# An antibody Fv against a DUF86 protein

The target is a DUF86 domain-containing protein from Coriobacteriia, or possibly one domain of it. Structures and outcomes here are all computed, and no experiment supports any statement about binding.

Target: MKTDIYRLERVSAIGHQLLSVVAQEGINQEAIMEDFKLQWMVATPLFDIGEQVNCLSDELIASYADQPWSSIAGLRHRLVHNYEGTNWRMIGAVIEQELPLFIARVDEILQELRSA

Starting Fv: VH: QVQLQQSGAELMKPGASVKISCKATGYDFASDFMEWVKQRPGHGLEWIGEISVLFGSTNYNEKFKGKATFTADTSSNTAYMQLSSLTSEDSAVYYCARLYNTRTSSKFYWGQGTSVTVSS VL: DIKMTQSPSSMYASLGERVTITCKASQDISNYLSWFQQKPGKSPKTLIYRASNLLDGVPSRFSGSGSGQDYSLTISSLEYEDMGIYYCLQTRRLPETFGSGTKLEIK

The two are predicted to dock like this:
């Protein structure tokens, strides 16, 4: 439980930093698909978020089963350092559509866990 | 080798629902979108929509919202499309297709098609 | 929605002729265009992706060209097996949209 809080804190920090850069730079799905420098930039933080989520306890996952934990953890397998094989259209969609909702929910979960 | 195997032909009555399956082999099913396409006899091809297999999120052509519903099951590597409230206008061949998108590629890999016939 | 205007709707050609089919997009699609061949009773088969790239196993007599809004599929020397219906598809913006098709028949 303490380890889960630290992992979720790391997920929140990395997620907000990534989303802030994407917003400030006006980076959209199309830009990520076509620019290898942007692909490099987004890959590491998404992989790290996936790693932290993969290490969350079964207890936490069961307590918040409404979240796409397995999908987020699955990003690790789809971000292997093989740029020729990675579906950057899908990764761009994750950043635009899935990640903001997930990070907002992580922040709510952290607030709940810290109050208990 | 990429292969998309669709379920068999369906003979349906008006007002019914039908669910078409598309089993994927030869690639990482959760890494790509699955596309759905409609073809009526003597007509062209229409894009119905797509599903992000990893997250289950969907993009529907506005024309098919309320008609088509997509799901995917990563444990069986199978995508599904359900068509509701069938009419004769829904009689068509339906394709699933994998859209493989990388920095330099945007390739379609087609299923064999599923014929749906809605009796008058 | 991006409209794809495909021309001609049908055509007859002789063996060995050079055949050209065109697709015009209603706005720039930046080479996010694919070409497909469909034979009677079969699913579509991808020929060309990203406007000009030949899919593995497709005969070299097929080529794609164009940019911006204007795209072409060319068969350098028509063969009997090339009969069928040809479609373009843009994937630049949702909804993805197909051309109306070109039926190619051999005299």
């Amino acid at each position: 439980m303490k380890t889960d809080i630290y992992r979720l804190e790391r997920v929140s920090a990395i997620g907000h930093q990534l989303l802030s850069v994407v917003a400030q730079e006006g980076i959209n799905q199309e830009a990520i698909m076509e620019d290898f420098k942007l692909q490099w930039m987004v890959a590491t933080p998404l992989f790290d978020i996936g790693e932290q989520v993969n290490c969350l306890s079964d207890e936490l996952i069961a307590s918040y089963a409404d979240q796409p934990w397995s999908s987020i953890a699955g990003l690790r397998h789809r971000l292997v350092h093989n740029y020729e094989g990675t579906n950057w259209r899908m990764i761009g969609a994750v950043i635009e559509q899935e990640l903001p909702l997930f990070i907002a929910r992580v922040d709510e979960i952290l607030q709940e866990l810290r109050s208990a | 080798q990429v292969q998309l195997q669709q379920s068999g032909a369906e003979l349906m009555k008006p007002g019914a629902s039908v669910k078409i399956s598309c089993k994927a082999t030869g690639y990482d099913f959760a890494s790509d979108f699955m596309e759905w396409v409609k073809q009526r006899p003597g007509h062209g091809l229409e894009w119905i929509g797509e599903i992000s297999v990893l997250f289950g999120s969907t993009n529907y052509n506005e024309k098919f919202k309320g008609k088509a519903t997509f799901t995917a099951d990563t444990s069986s590597n199978t995508a599904y499309m359900q068509l509701s409230s069938l009419t004769s206008e829904d009689s068509a061949v339906y394709y699933c297709a994998r859209l493989y998108n990388t920095r330099t590629s945007s390739k379609f890999y087609w299923g064999q098609g599923t014929s749906v016939t809605v009796s008058s | 929605d991006i409209k794809m205007t495909q021309s001609p709707s049908s055509m007859y050609a002789s063996l060995g002729e050079r055949v050209t089919i065109t697709c015009k997009a209603s706005q720039d699609i930046s080479n996010y265009l694919s070409w497909f061949q469909q034979k009677p009773g079969k699913s579509p088969k991808t020929l060309i992706y990203r406007a000009s790239n030949l899919l593995d196993g497709v005969p070299s007599r097929f080529s794609g060209s164009g940019s911006g809004q204007d795209y072409s599929l060319t068969i350098s020397s028509l063969e009997y097996e090339d009969m069928g219906i040809y479609y373009c598809l843009q994937t630049r913006r949702l909804p993805e949209t197909f051309g109306s098709g070109t039926k190619l028949e051999i005299k």

Residues are numbered sequentially along each chain, without an antibody numbering scheme.

The starting design sits on a mostly helical surface. Heavy Phe55 packs against target Pro68, Ser71, Ile72, Val94 and Glu98, with heavy Leu54 beside it on Ser71 and Arg78. Heavy Phe33 lies on target Arg89 and Met90, and light Tyr32 on target Met33 and Glu34. Salt bridges join heavy Asp28 to target Arg78, heavy Glu50 to target Arg89, and light Arg92 to target Glu30.

Each design is made from, and compared with, the best so far, called the template.

## Polar contacts at target Asn87 and Glu30

Q: What happens with heavy D32S + light R92G?

A: The pair is predicted to impair binding. Heavy Asp32 in CDR-H1 hydrogen-bonds to target Asn87, which the shorter serine only grazes. Light Arg92 in CDR-L3 pairs with target Glu30, and glycine has no side chain to do so. New contacts, including a hydrogen bond from light Ser30 to Glu30, apparently fail to compensate. The starting design remains the template.

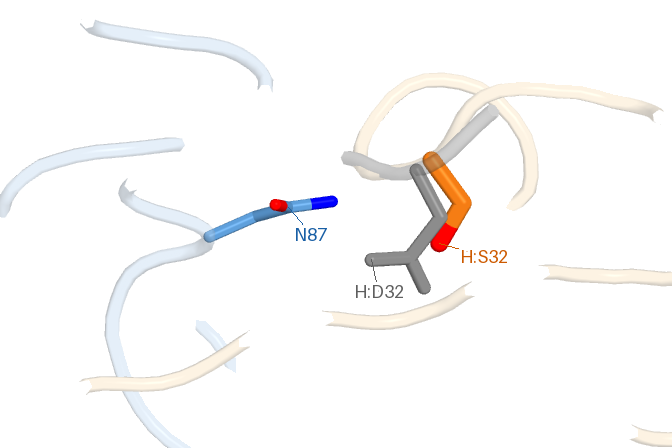
Heavy D32S beside target Asn87, with the old side chain gray, the new one orange and target residues blue. Here and below, any dashes link polar atoms that lie close in one sampled model; the text goes by what most predictions agree on, which may be fewer bonds.

## Heavy position 55 and the surrounding loops

Q: How does heavy F55V + T102P fare?

A: Computed binding goes down sharply, and the pair is dropped. With no reliable placement of the Fv, there are no new contacts to inspect. Valine probably cannot fill the largely hydrophobic patch that Phe55 covers from CDR-H2. Thr102 only brushes target Glu84 to Thr86, but proline could also distort CDR-H3.

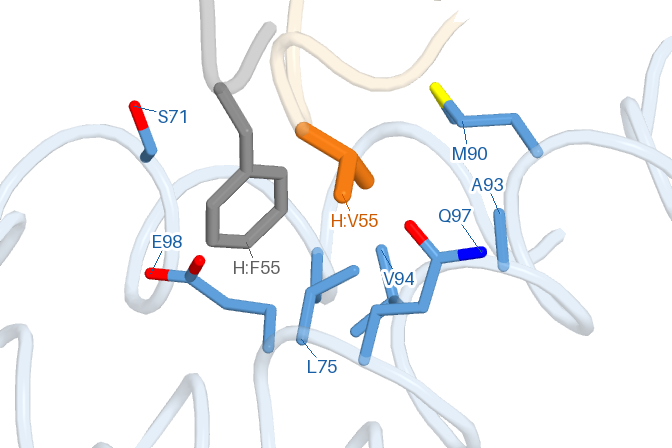
Heavy F55V with target residues including Ser71, Leu75, Val94 and Glu98.

Q: And heavy F55I + R103G?

A: These substitutions are predicted to destabilize the complex severely, leaving its arrangement uncertain. Isoleucine is hydrophobic but lacks the flat ring that spans target Pro68, Ile72 and Val94. Arg103 makes only glancing contacts, though glycine might loosen CDR-H3. The template stays.

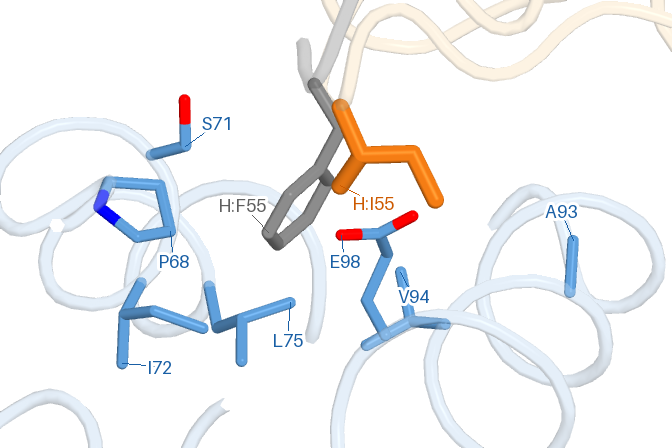
Heavy F55I with target residues including Pro68, Ile72 and Val94.

Q: What follows from heavy F55P + light Y32Q?

A: A large fall in computed binding follows, with no dependable docking, so neither is kept. Separate parts of the interface lose an aromatic ring. Proline shortens the reach of heavy position 55 and constrains its backbone. Glutamine in light CDR-L1 can hydrogen-bond, but probably cannot match tyrosine's packing on target Met33 and Glu34.

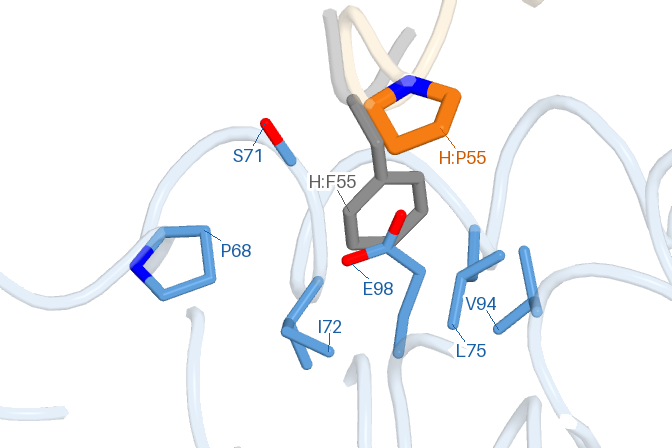
Heavy F55P, laid onto the template's pose, near target Pro68, Ile72 and Val94.

## Around target Arg78, Asn87 and Arg89

Q: What does heavy F33Q + Y100P do?

A: It is predicted to impair binding greatly and is set aside, with no clear binding geometry. Phe33 in CDR-H1 offers target Arg89 and Met90 a broad nonpolar face, which glutamine lacks. Tyr100 in CDR-H3 hydrogen-bonds to the backbone of target Glu84, and proline has no donor. Either loss could be responsible.

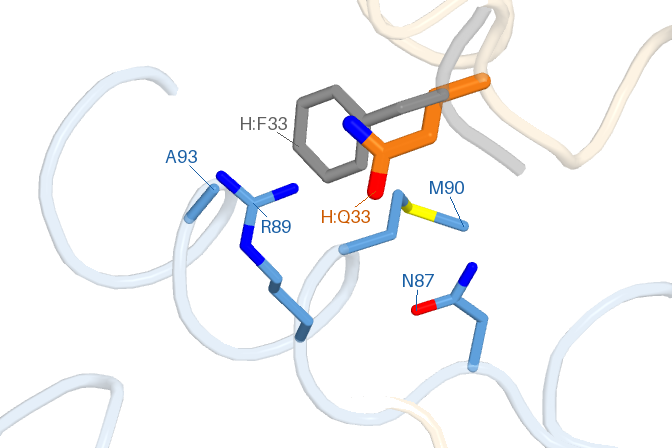
Heavy F33Q, laid onto the template's pose, beside target Arg89 and Met90.

Q: Where does heavy A30L + N101E lead?

A: Computed binding goes down, so the template is unchanged. Glu101 keeps asparagine's packing on target Arg89 and adds a salt bridge. Leu30 packs on target Arg78, which alanine hardly reached, while heavy Leu54 loses its contact with that arginine. These contacts do not explain the decline: an extra salt bridge need not mean a better interface.

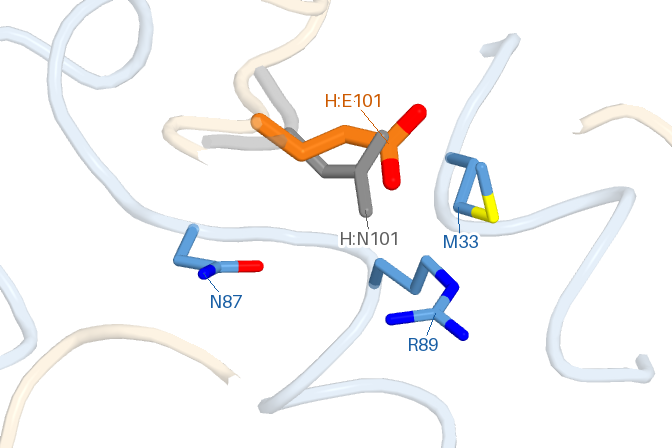
Heavy N101E with target Met33, Asn87 and Arg89.

Q: What about heavy D32Y + F55N?

A: The complex is predicted to be strongly destabilized, and its geometry is unresolved. Tyrosine puts a bulky ring where a small carboxylate bonded to target Asn87. Asparagine brings a short polar group to target Ile72 and Val94. Both are plausible mismatches, and neither is retained.

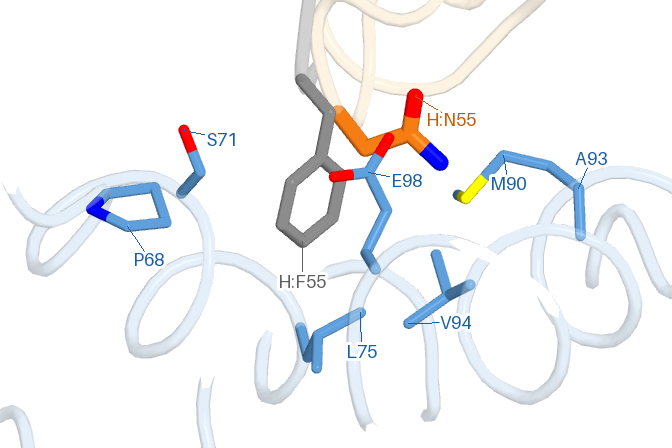
Heavy F55N, laid onto the template's pose, near target Pro68, Val94 and Glu98.

Q: How does the interface respond to heavy S31H + N101F?

A: Computed binding drops steeply, and this pair is also discarded. Ser31 sits at the fringe of target Arg78, Asn87 and Met90, while Asn101 packs on Arg89. Rings in place of these small polar groups may crowd the interface, but without a trustworthy model of the complex that is conjecture.

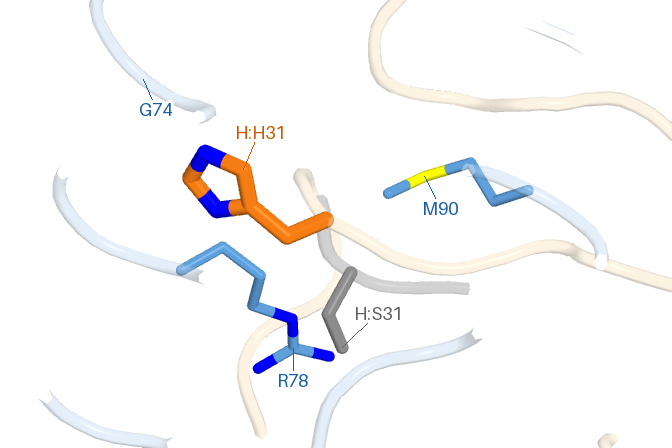
Heavy S31H with target Gly74, Arg78 and Met90.

Q: What is the effect of heavy F55Y + L99E?

A: The substitutions are predicted to impair binding severely, and the Fv finds no convincing position. Tyrosine keeps the ring, but its hydroxyl may sit poorly in the hydrophobic patch. Leu99 scarcely meets target Asn87 and Arg89, yet a charge there could disturb the base of CDR-H3. The template keeps both original residues.

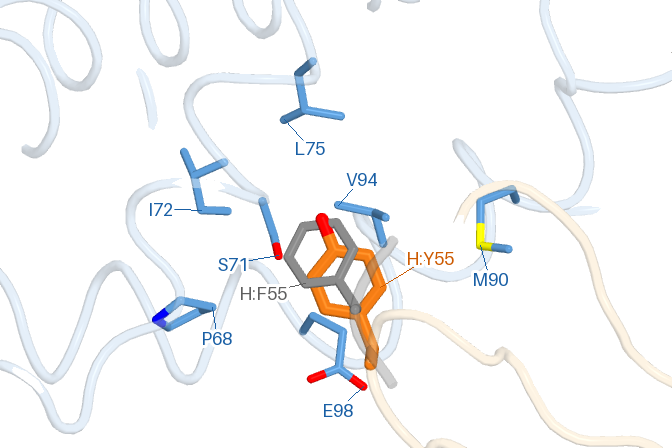
Heavy F55Y with target residues including Pro68, Ile72, Leu75 and Val94.

Q: What comes of heavy D32V + E50D?

A: Computed binding goes far down, again without a credible complex, and the template stands. Valine's side chain cannot hydrogen-bond to target Asn87. Aspartate preserves the charge of Glu50 in CDR-H2 but is one carbon shorter, so it may fall short of target Arg89.

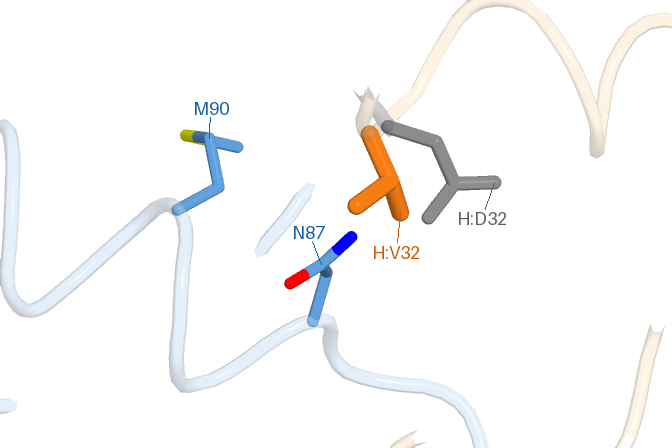
Heavy D32V, laid onto the template's pose, beside target Asn87 and Met90.

Q: How does heavy F33Y + R103P compare?

A: It is predicted to improve binding and becomes the template. Tyr33 preserves the ring packing on target Arg89 and Met90. Arg103 brushed a stretch including target Met33, Glu34 and Trp88, whereas proline grazes only Met33. Heavy Tyr100 gains packing on target Asn87 and a hydrogen bond to the Trp88 backbone, and heavy Leu54 reaches target Gly74. Proline may steady CDR-H3, though the credit cannot be divided.

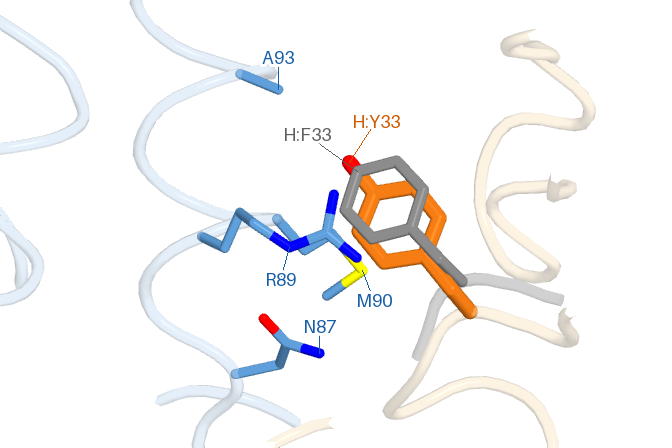
Heavy F33Y with target Asn87, Arg89, Met90 and Ala93.

## The helix from target Met90 to Glu98

Q: What happens when heavy S52N + S57R enters CDR-H2?

A: Computed binding goes up, and both are carried forward. In the template, these serines make little contact. Asn52 now packs on target Met90, while Arg57 lies along target Gln97 and Glu98 and forms a salt bridge with Glu98. Longer reach and complementary charge probably help. Heavy Glu35 also pairs with target Arg89, although heavy Tyr100 loses its bond to the Trp88 backbone.

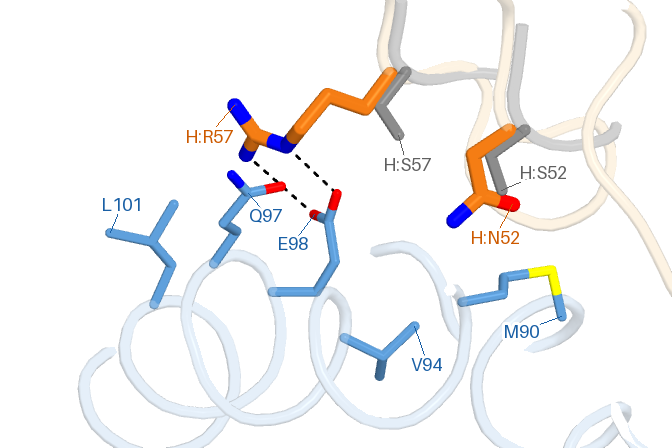
Heavy S52N + S57R with target residues including Met90, Gln97 and Glu98.

## CDR-H3, the light chain and contacts across the site

Q: What does heavy S105I + light E96F bring?

A: The pair is predicted to stabilize the complex, giving a new template. Neither residue's own contacts explain this. Ile105 gives up serine's hydrogen bond to the target Glu84 backbone, and light Phe96, like the glutamate, hardly meets target Arg89. The benefit may be indirect: heavy Ser31 gains a backbone bond with target Asn87, heavy Tyr100 regains its bond to Trp88, and light Arg50 pairs with target Glu34. Heavy Leu54 leaves target Arg78.

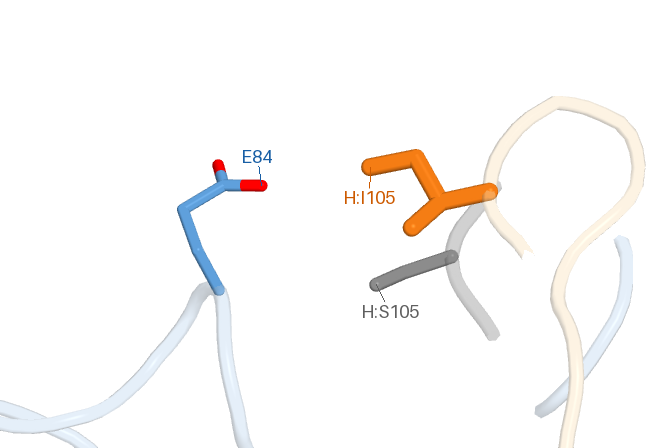
Heavy S105I beside target Glu84.

Q: What results from heavy R57F + light Y32K?

A: Computed binding falls heavily, and the template is retained. Heavy Phe57 still packs on target Gln97 and Glu98 but cannot form arginine's salt bridge. Light Lys32 replaces tyrosine's hydrogen bond to target Glu34 with a salt bridge, and loses the packing on Met33. Heavy CDR-H1 also sheds contacts with target Asn82 and Asn87, suggesting the cost spreads beyond the substituted positions.

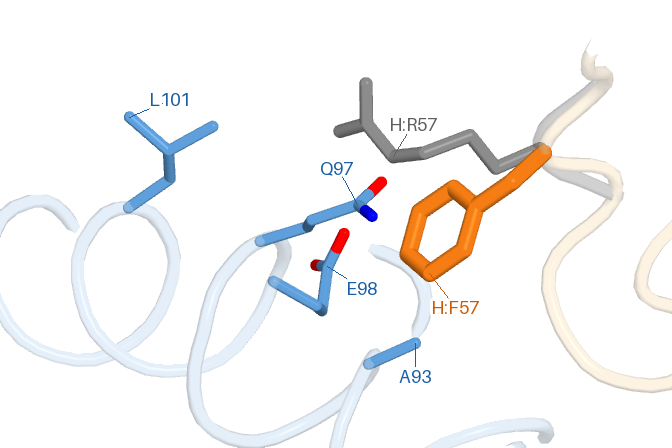
Heavy R57F with target Ala93, Gln97, Glu98 and Leu101.

Q: How does heavy Y100V + F108W turn out?

A: It is predicted to impair binding and is not adopted. Tyr100 packs on target Met33 and Asn87 and bonds to the Trp88 backbone, while valine makes no lasting contact. Position 108 stays off the target with either ring. Heavy Thr102 and Pro103 gain some packing, but CDR-H1 loses contacts with target Asn82 and Asn87. Removing tyrosine is the likelier cause, though it is not tested alone.

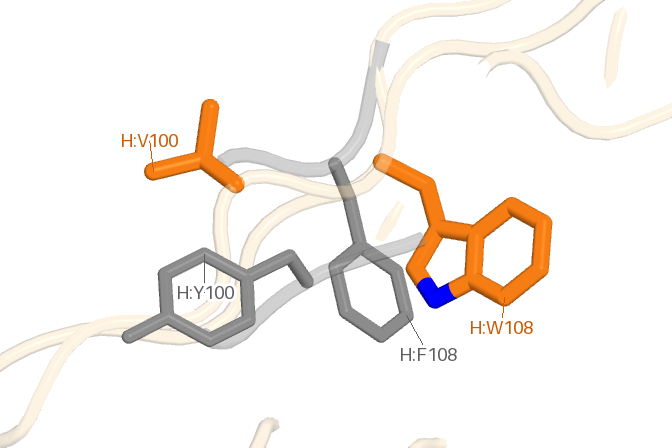
Heavy Y100V + F108W, with the old binder laid onto the new pose and no target residue close enough to draw.

Q: What is the result of heavy S31D + L54F?

A: Computed binding goes down markedly, so neither is kept. Asp31 still bonds to target Asn87 and adds a salt bridge with Arg78. Phe54 retains leucine's contacts with target Ser71 but trades Gly74 and Leu75 for Arg78 and Met90. Heavy Phe55 loses Leu75 too, and CDR-H1 loses other contacts with Asn82 and Asn87. The larger ring may unseat CDR-H2, although aspartate could share the blame.

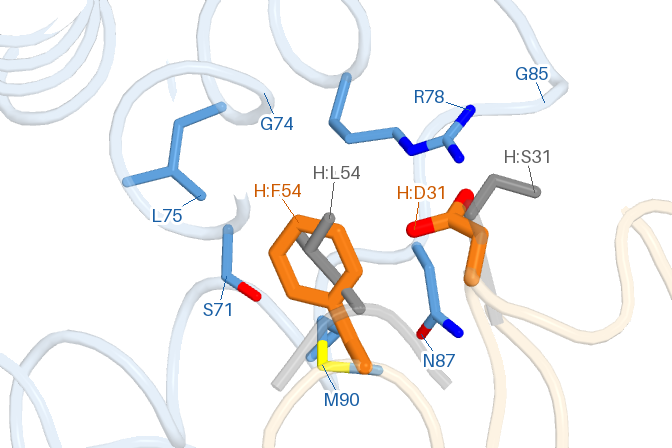
Heavy S31D + L54F with target residues including Ser71, Leu75, Arg78 and Asn87.

## What this target wants

The best design carries heavy F33Y + S52N + S57R + R103P + S105I and light E96F. Its computed binding is far above that of the start, and its interface is confidently predicted.

Final Fv: VH: QVQLQQSGAELMKPGASVKISCKATGYDFASDYMEWVKQRPGHGLEWIGEINVLFGRTNYNEKFKGKATFTADTSSNTAYMQLSSLTSEDSAVYYCARLYNTPTISKFYWGQGTSVTVSS VL: DIKMTQSPSSMYASLGERVTITCKASQDISNYLSWFQQKPGKSPKTLIYRASNLLDGVPSRFSGSGSGQDYSLTISSLEYEDMGIYYCLQTRRLPFTFGSGTKLEIK

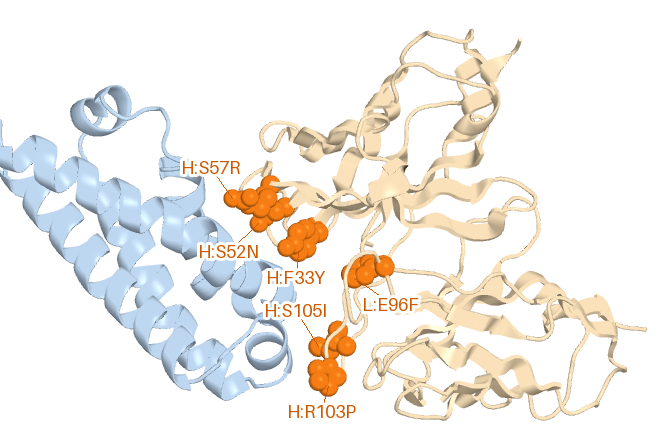
The final complex, with the target pale blue, the binder pale orange and side chains that differ from the start as orange spheres.

The predictions favor hydrophobic packing in CDR-H2, with heavy Leu54 on target Gly74 and Leu75, and heavy Phe55 on Pro68, Ile72, Leu75 and Val94. Every design replacing Phe55 fares far worse, although each includes another substitution. They also favor tyrosines at heavy 33 over target Arg89 and Met90, at heavy 100 for Met33, Asn87 and the Trp88 backbone, and at light 32 for Met33 and Glu34.

Around these, the favored charges complement the target: heavy Asp28 meets Arg78, heavy Glu35 and Glu50 meet Arg89, heavy Arg57 meets Glu98, light Arg50 meets Glu34, and light Arg92 meets Glu30. Small polar residues at heavy 31 and 32 suit target Asn87, and heavy Asn52 reaches Met90.

The predictions argue against removing the contacting rings, shortening the charged side chains, or adding rings at heavy 31, 32, 54 or 101. They also discourage adding a salt bridge at the expense of existing packing. Because all substitutions come in pairs, these preferences for single positions remain inferences.